# Mutating a minibinder against an anti-sigma factor antagonist

The target is an anti-sigma factor antagonist from Desulfovibrionaceae, or possibly one domain of it. The site is mostly helical, and a 93-residue minibinder meets it with its second and third helices and the loop between them.

Target sequence: MEKLTLTHVGNALMLRYVGEITLEITGDLKRRLDAELDGNSVGTVVIDLSDVTFMDSSGIGFLVSVNTRMRSAGRSFYLYRLSKPVEKTLGLVQLLQFFQILADETALAAVCA

Starting binder: SELREAVKKLIRRIKERAEGDDAKWHRVADVMAALIDEGDPEAAVEILFAMLGERGDDLRRRFRRAIQEGDLEELEEVFAELFDLIEEVYFNN

Predicted structure:
């Protein structure tokens, strides 16, 4: 069963992951994301975290790295729907305000134009 | 790289100052170390600026300029001031 889904919606690339985001899988996430960003005109990346059950420091680092990369390129990055474990983890390191977080489908539709 | 080593030094100073009773800072240091290991020390420093919010805006502008210009002397000054600000905001009991 595939835990990672990459979907193009308008000019946005939506990444959804189910389960634990840890060192063992961040390399694959980066490779899959890089493949979609290379050669495609993607103005926005959205990562759906609603079914992520755990993140370690490598997982958080992945999110920070993608955010920084997109913003440095003049592009947009959003998180969409934080699970309770993810929200808690990001809160403990005071990174909730670092990210632009979409709370509902209306907000998601607005950035995927 | 020289940036990577400078950021590692900054992490060590923060961990030493936070030693013993601040699990938040140990988690922050782990995230920064992971970013350094992935080759993204700039993103590691951006975490600290995000935590400081507006209080870090001037230093963040100096940091980004120093990186763009390759100004290692300014970068060292920025890191020293960044540590002092973190200590004032978070460790000044």
């Amino acid at each position: 069963m595939e835990k990672l889904t990459l979907t193009h919606v308008g000019n946005a690339l939506m990444l959804r992951y189910v389960g634990e985001i840890t060192l063992e899988i961040t390399g694959d996430l980066k490779r899959r994301l890089d493949a979609e960003l290379d050669g495609n005109s993607v103005g926005t990346v959205v990562i759906d975290l609603s079914d992520v059950t755990f993140m370690d420091s490598s997982g958080i680092g992945f999110l920070v790295s993608v955010n920084t990369r997109m913003r440095s390129a003049g592009r947009s990055f959003y998180l969409y729907r934080l699970s309770k474990p993810v929200e808690k983890t990001l809160g403990l390191v005071q990174l909730l305000q670092f990210f632009q977080i979409l709370a509902d489908e209306t907000a998601l539709a607005a950035v995927c134009a | 790289s020289e940036l990577r080593e400078a950021v590692k030094k900054l992490i060590r100073r923060i961990k030493e100052r936070a030693e013993g009773d601040d699990a938040k800072w140990h988690r922050v240091a782990d995230v920064m170390a992971a970013l350094i290991d992935e080759g993204d020390p700039e993103a590691a420093v951006e975490i600290l600026f995000a935590m400081l919010g507006e209080r870090g805006d001037d230093l963040r502008r100096r940091f980004r300029r120093a990186i763009q210009e390759g100004d290692l002397e300014e970068l060292e000054e920025v890191f020293a001031e960044l540590f002092d600000l973190i200590e004032e905001v978070y460790f000044n009991n």

At the start, binder helix 2 lies against target S57, I60, G61, V64 and S65, and also reaches V93 and the loop residue Q94. Helix 3 covers target V64, T68, L95 and F98, while binder D40 hydrogen-bonds to target S65.

All structures and effects on binding here are computed, not measured. Each candidate is made from the parent, meaning the best design so far, and is compared with it.

## 1. V28->Y/A34->H

Both mutations are in binder helix 2, where V28 rests on target V93 and A34 grazes target S57 and S58. On evaluation, this candidate is predicted to bind more weakly than the parent. It has no reliable bound structure, so its contacts are unknown. Two rings in place of small side chains may crowd the interface.

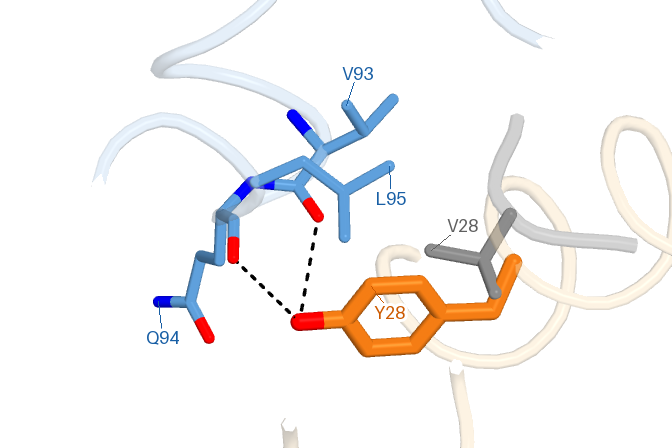
V28->Y, with the old side chain in gray, the new one in orange, and target V93, Q94 and L95 in blue. The close-ups each come from a single predicted structure, whose polar contacts are dashed; only those that persist from model to model count as bonds in the text.

## 2. V28->A/D30->Y

Binder V28 contacts target V93, and D30, also in helix 2, just reaches target S57. With V28->A/D30->Y, predicted affinity falls sharply. The binder cannot be placed with confidence. Lost nonpolar contact at position 28 or added bulk at position 30 could be responsible.

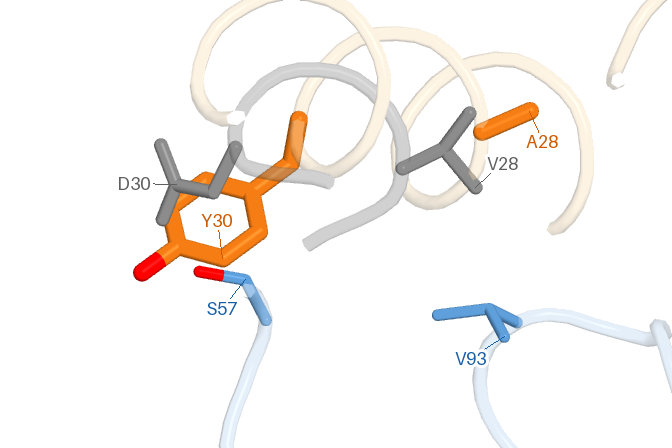
D30->Y and V28->A beside target S57 and V93.

## 3. A34->L/A50->V

Binder A34 brushes target S57 and S58, while A50 in helix 3 sits against target F98. For predicted binding, enlarging both alanines is detrimental. No dependable complex emerges to show which branched side chain is at fault.

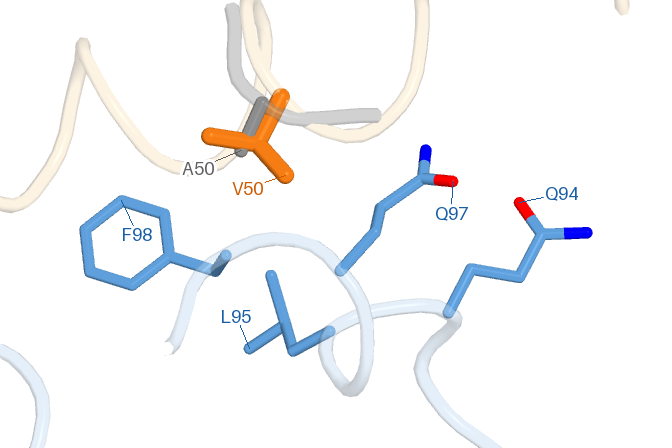
A50->V near target Q94, L95, Q97 and F98.

## 4. R27->K/L35->Y

In binder helix 2, R27 leans on target V93, and L35 covers target G61, V64 and S65. A quick computational pass suggests that the pair hurts binding badly. The bound arrangement is uncertain. Tyrosine may be too large so close to the target helix, though the shortening of R27 could also matter.

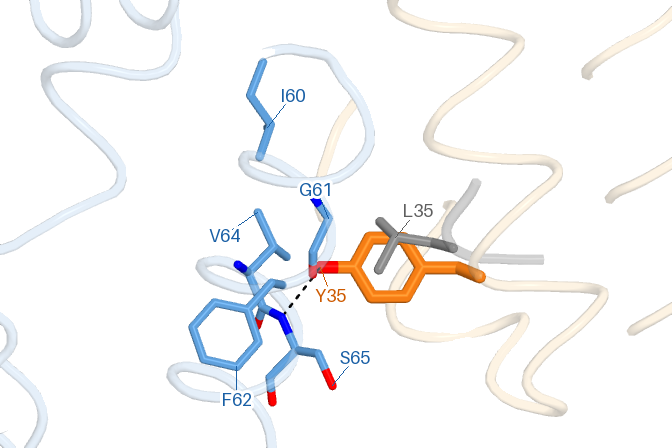
L35->Y with target I60, G61, F62, V64 and S65.

## 5. A50->H

Binder A50 offers only a methyl group to target F98. The computed result for A50->H is much tighter binding, and this candidate becomes the parent.

H50 hydrogen-bonds to the backbone of target Q94 and lies against Q97 and F98. Its ring probably suits this spot because it offers both a polar nitrogen to the backbone and a flat surface to the neighboring side chains. Binder K24 and Y90 also gain hydrogen bonds to target Q94.

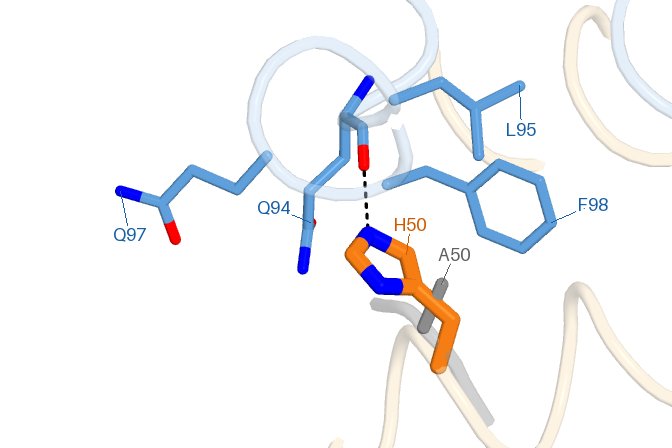
A50->H among target Q94, L95, Q97 and F98.

## 6. L10->G/A43->G

Binder L10 in helix 1 has no lasting target contact, and A43 in helix 3 touches target T68. The modelled interaction keeps about the strength of the parent, and the mutations are not carried forward.

G10 stays off the target, while G43 only skims target V64 and T68. Binder D40 trades its hydrogen bond with target S65 for simple contact, and binder Y90 loses its bond to target Q94. Neither bond appears essential.

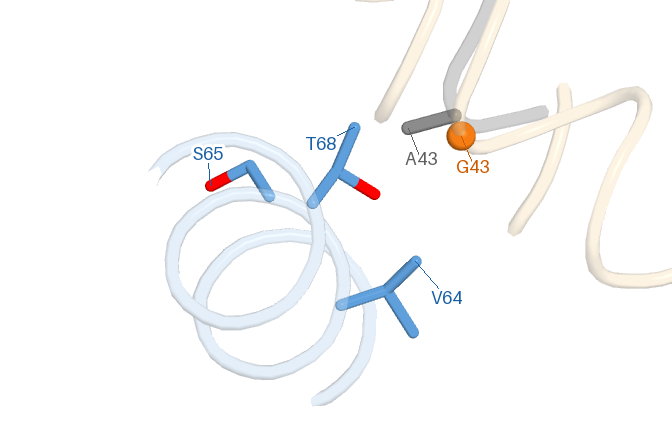
A43->G beside target V64, S65 and T68.

## 7. K24->L/R64->H

Binder K24 in helix 2 hydrogen-bonds to target Q94, whereas binder R64 in helix 4 makes no consistent target contact. Once evaluated, this candidate is predicted to bind more strongly than the parent, and both mutations are kept.

L24 settles against target V93 and Q94, H64 stays clear of the target, and binder Y90 loses its hydrogen bond to Q94. Covering the nonpolar V93 may be worth more than exposed hydrogen bonds, which compete with water. Neither mutation is tested alone, however.

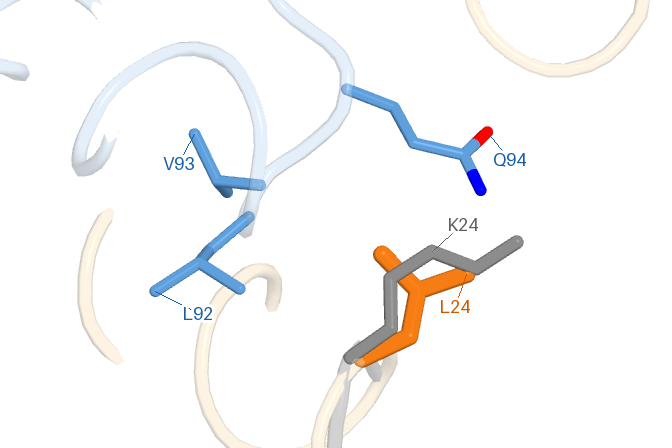
K24->L next to target L92, V93 and Q94.

## 8. R27->A/A43->I

In this parent, binder R27 lies across target L92 and V93, and A43 meets target T68. With these mutations, computed affinity drops steeply.

A27 hardly reaches V93, while I43 still contacts T68. Binder I47 loses target V64, and binder H50 loses target Q97. Removing the long arginine may uncover a nonpolar patch, and isoleucine may wedge helix 3 away.

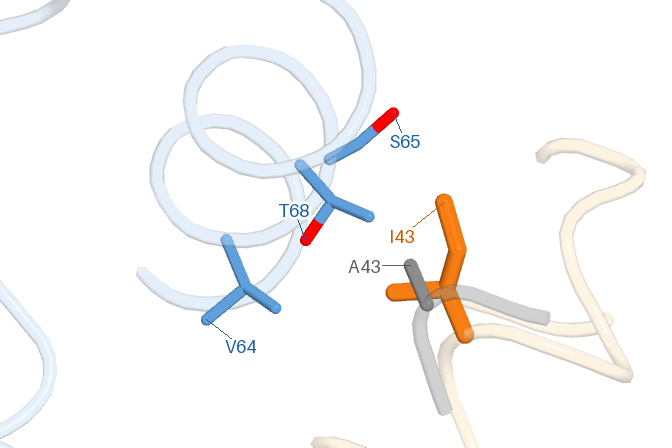
A43->I with target V64, S65 and T68.

## 9. R27->Y/A34->G

Binder R27 covers target L92 and V93, and A34 lightly touches target S57 and S58. For binding, the pair is predicted to be strongly detrimental.

Y27 hydrogen-bonds to the backbone of target S57 and contacts S57, I60 and V93, but not L92. G34 makes no steady contact, and binder E46 picks up target F98. The added contacts do not explain the decline. Losing L92 or loosening helix 2 with glycine might.

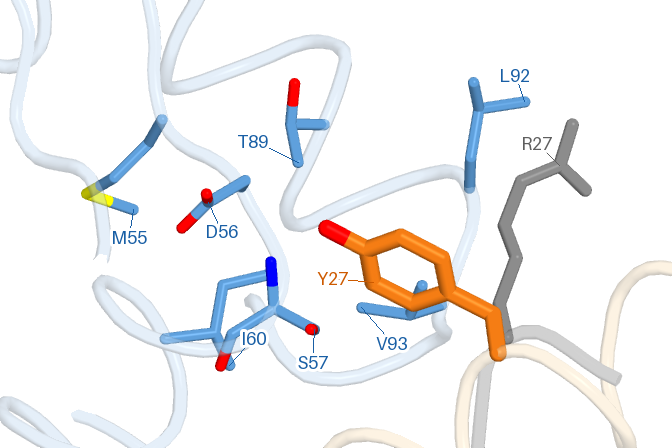
R27->Y amid target residues including S57, I60, L92 and V93.

## 10. A34->I

Binder A34 is only just in reach of target S57 and S58. A quick pass on A34->I suggests that it hurts predicted binding. I34 makes fuller contact with both serines, but a branched hydrocarbon is probably a poor partner for their hydroxyl groups. Isoleucine also favors a helix less than alanine does.

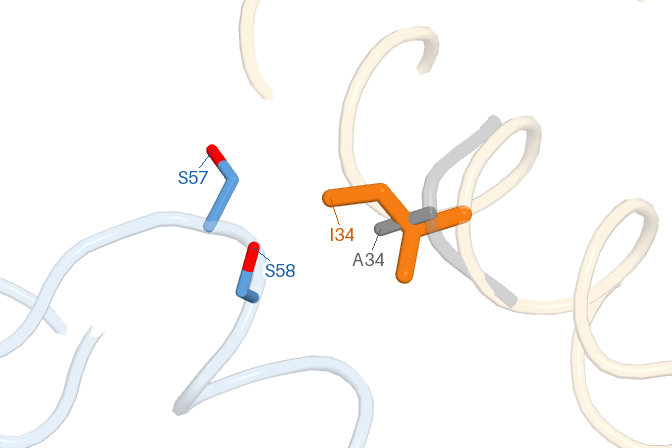
A34->I facing target S57 and S58.

## 11. L24->F/L35->M

Binder L24 rests on target V93 and Q94, and L35 on target G61, V64 and S65. The computation gives weaker binding for this pair.

F24 adds target L92 to its contacts, M35 keeps the same partners, and binder M51 loses target Q94. The larger ring may disturb the fit around Q94, although its effect cannot be separated from that of M35.

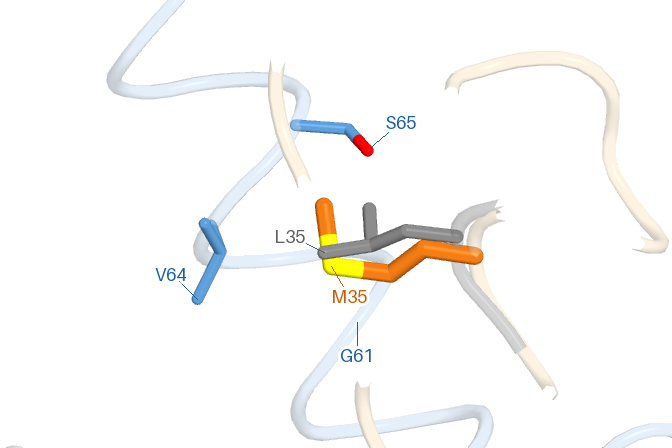
L35->M over target G61, V64 and S65.

## 12. L35->N/M51->L

Binder L35 covers target G61, V64 and S65, while M51 in helix 3 touches target Q94. The predicted interaction holds roughly the strength of the parent, which stays in place.

N35 hydrogen-bonds to target S65 and the G61 backbone, and L51 keeps the Q94 contact. Binder D40, A43 and E46 gain packing against target S65, V64 and F98, respectively. These gains may offset the loss of leucine's nonpolar contact.

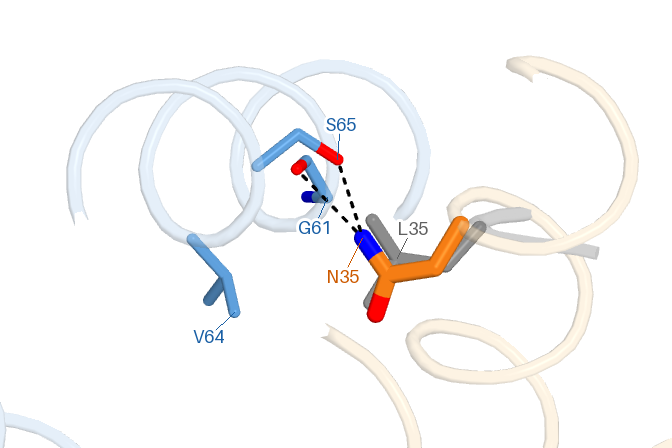
L35->N beside target G61, V64 and S65.

## 13. V28->F/D30->N

Binder V28 now only grazes target V93, as D30 does target S57. The evaluation predicts that this candidate binds far more weakly than the parent. No trustworthy bound structure results. As in candidate 1, an aromatic ring at position 28 may not fit, but a second mutation again clouds the cause.

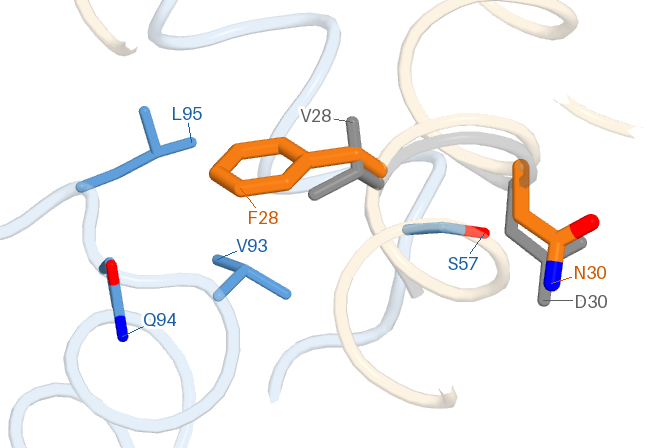
V28->F and D30->N with target S57, V93, Q94 and L95.

## 14. I47->V

Binder I47 in helix 3 presses against target V64. With I47->V, expected affinity stays about where it was, and the parent retains isoleucine. V47 still contacts V64, so the extra carbon seems dispensable.

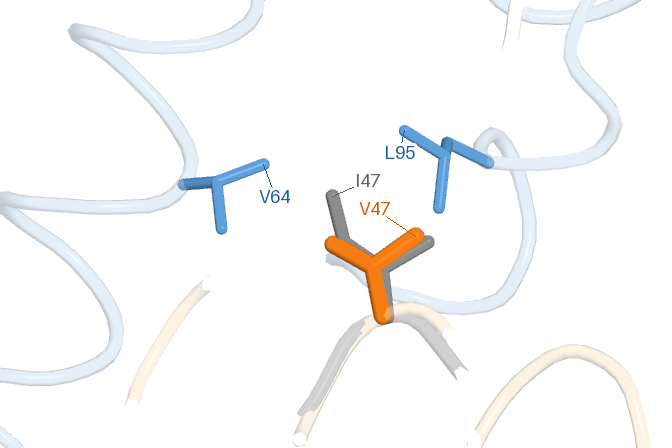
I47->V near target V64 and L95.

## 15. H50->S

Binder H50 hydrogen-bonds to the target Q94 backbone and contacts Q97 and F98. For modelled binding, H50->S is highly detrimental. The variant has no reliable placement on the target. Serine is polar but, like the original alanine, probably too short to span the backbone and those side chains.

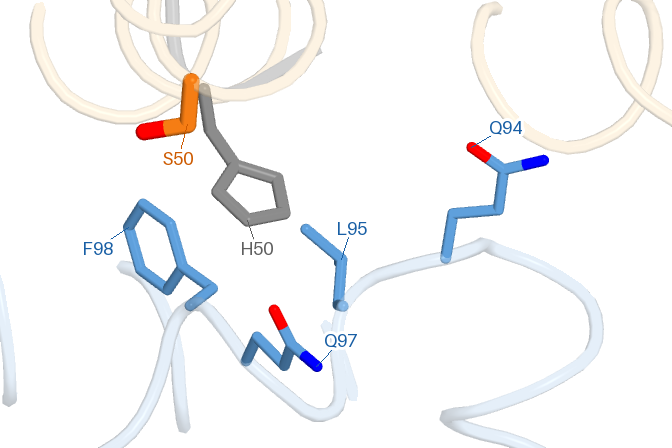
H50->S laid onto the parent's pose, with target Q94, L95, Q97 and F98.

## 16. L35->T/E38->L

Binder L35 contacts target G61, V64 and S65, and E38, farther along helix 2, brushes target L23 and T26. On a quick pass, the pair seems to help predicted binding, and this candidate becomes the parent.

T35 keeps G61 and V64, while L38 reaches target K30 and F62. Binder D40, A43 and E46 add packing against target S65, V64 and F98, respectively. Leucine plausibly suits the phenyl ring and the lysine's hydrocarbon stem, and the smaller threonine may let the binder sit closer. Neither can be credited alone.

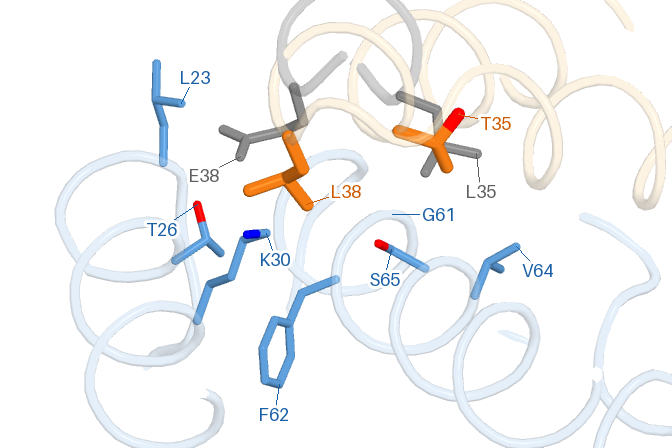
L35->T and E38->L with target residues including K30, G61, F62 and V64.

## 17. D30->H/M51->Q

Binder D30 skims target S57, and M51 lies against target Q94. Computed binding is weaker for this candidate.

H30 contacts S57 more fully, and Q51 hydrogen-bonds to the target V93 backbone. Binder L38 gains target T26 and G61, but binder T35 loses G61 and V64. Helix 2 may shift, giving up central contact for less useful contact at the edges.

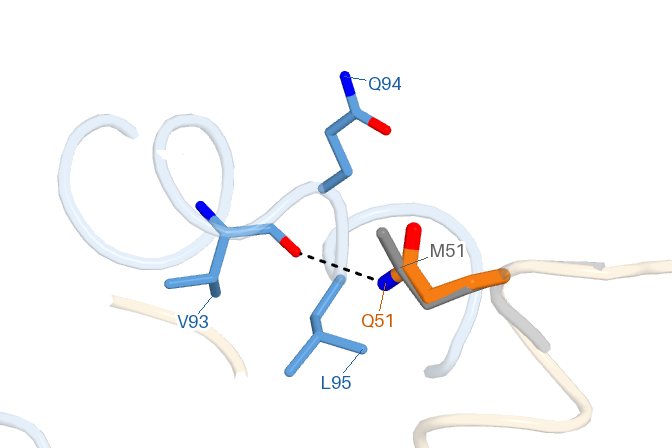
M51->Q beside target V93, Q94 and L95.

## 18. I47->N

Binder I47 provides a nonpolar partner for target V64. The modelled interaction of the I47->N variant loses much strength against the parent.

N47 touches target L95 instead. Binder T35 loses target G61 and V64, and binder H50 loses target L95. An amide is probably costly to bury in this nonpolar patch, and the disruption appears to spread to both helices.

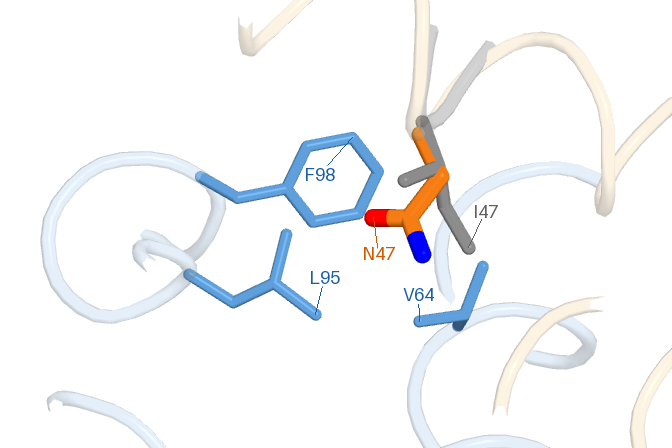
I47->N among target V64, L95 and F98.

## 19. E46->L/I47->T

In binder helix 3, E46 rests on target F98 and I47 on target V64. When evaluated, this candidate is predicted to bind more weakly than the parent.

L46 contacts target T68 in place of F98, and T47 touches V64 and L95. Since the similarly sized valine is tolerated at position 47, threonine's hydroxyl is a plausible cost, though leaving F98 may also contribute.

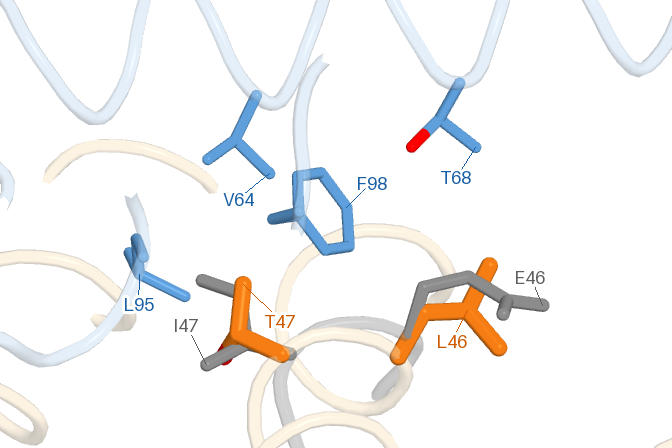
I47->T and E46->L with target V64, T68, L95 and F98.

## The resulting design

The overall best is candidate 16, which carries K24->L/L35->T/E38->L/A50->H/R64->H. It is predicted to bind far more strongly than the starting binder, and its interface is modelled with confidence.

Final sequence: SELREAVKKLIRRIKERAEGDDALWHRVADVMAATIDLGDPEAAVEILFHMLGERGDDLRRRFHRAIQEGDLEELEEVFAELFDLIEEVYFNN

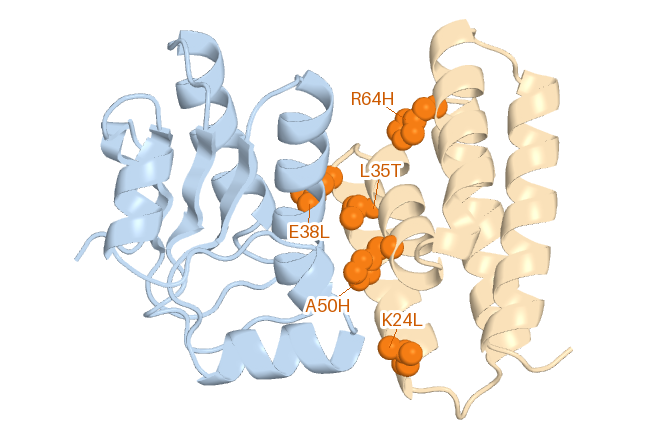
The whole complex, with the target in pale blue, the binder in pale orange, and side chains that differ from the start as orange spheres.

## What this target wants from a binder

The predictions most clearly favor two features of binder helix 3. One is histidine at position 50, which hydrogen-bonds to the target Q94 backbone and contacts L95, Q97 and F98. Alanine and serine do far worse there. The other is a nonpolar isoleucine or valine at position 47, against target V64.

On helix 2, they favor designs with L24 against target V93 and Q94, a compact T35 over target G61 and V64, and L38 against target K30 and F62, although each comes from a paired change. Among unchanged binder residues, V28 meets target V93, V31 meets target S57 and I60, and A43 meets target V64 and T68. Binder D40 hydrogen-bonds to target S65 and forms a salt bridge with target R69. V31 and D40 are never varied, so their preferences are unknown.

The predictions disfavor a polar side chain at binder position 47 and added bulk at position 34. Less certainly, because the evidence comes from pairs, they disfavor replacing R27, V28 or D30, placing aromatic rings at 24 or 35, and enlarging A43. Extra contacts alone do not ensure better predicted binding, and the favored designs keep the target's nonpolar patches covered while giving its Q94 backbone a hydrogen-bond partner.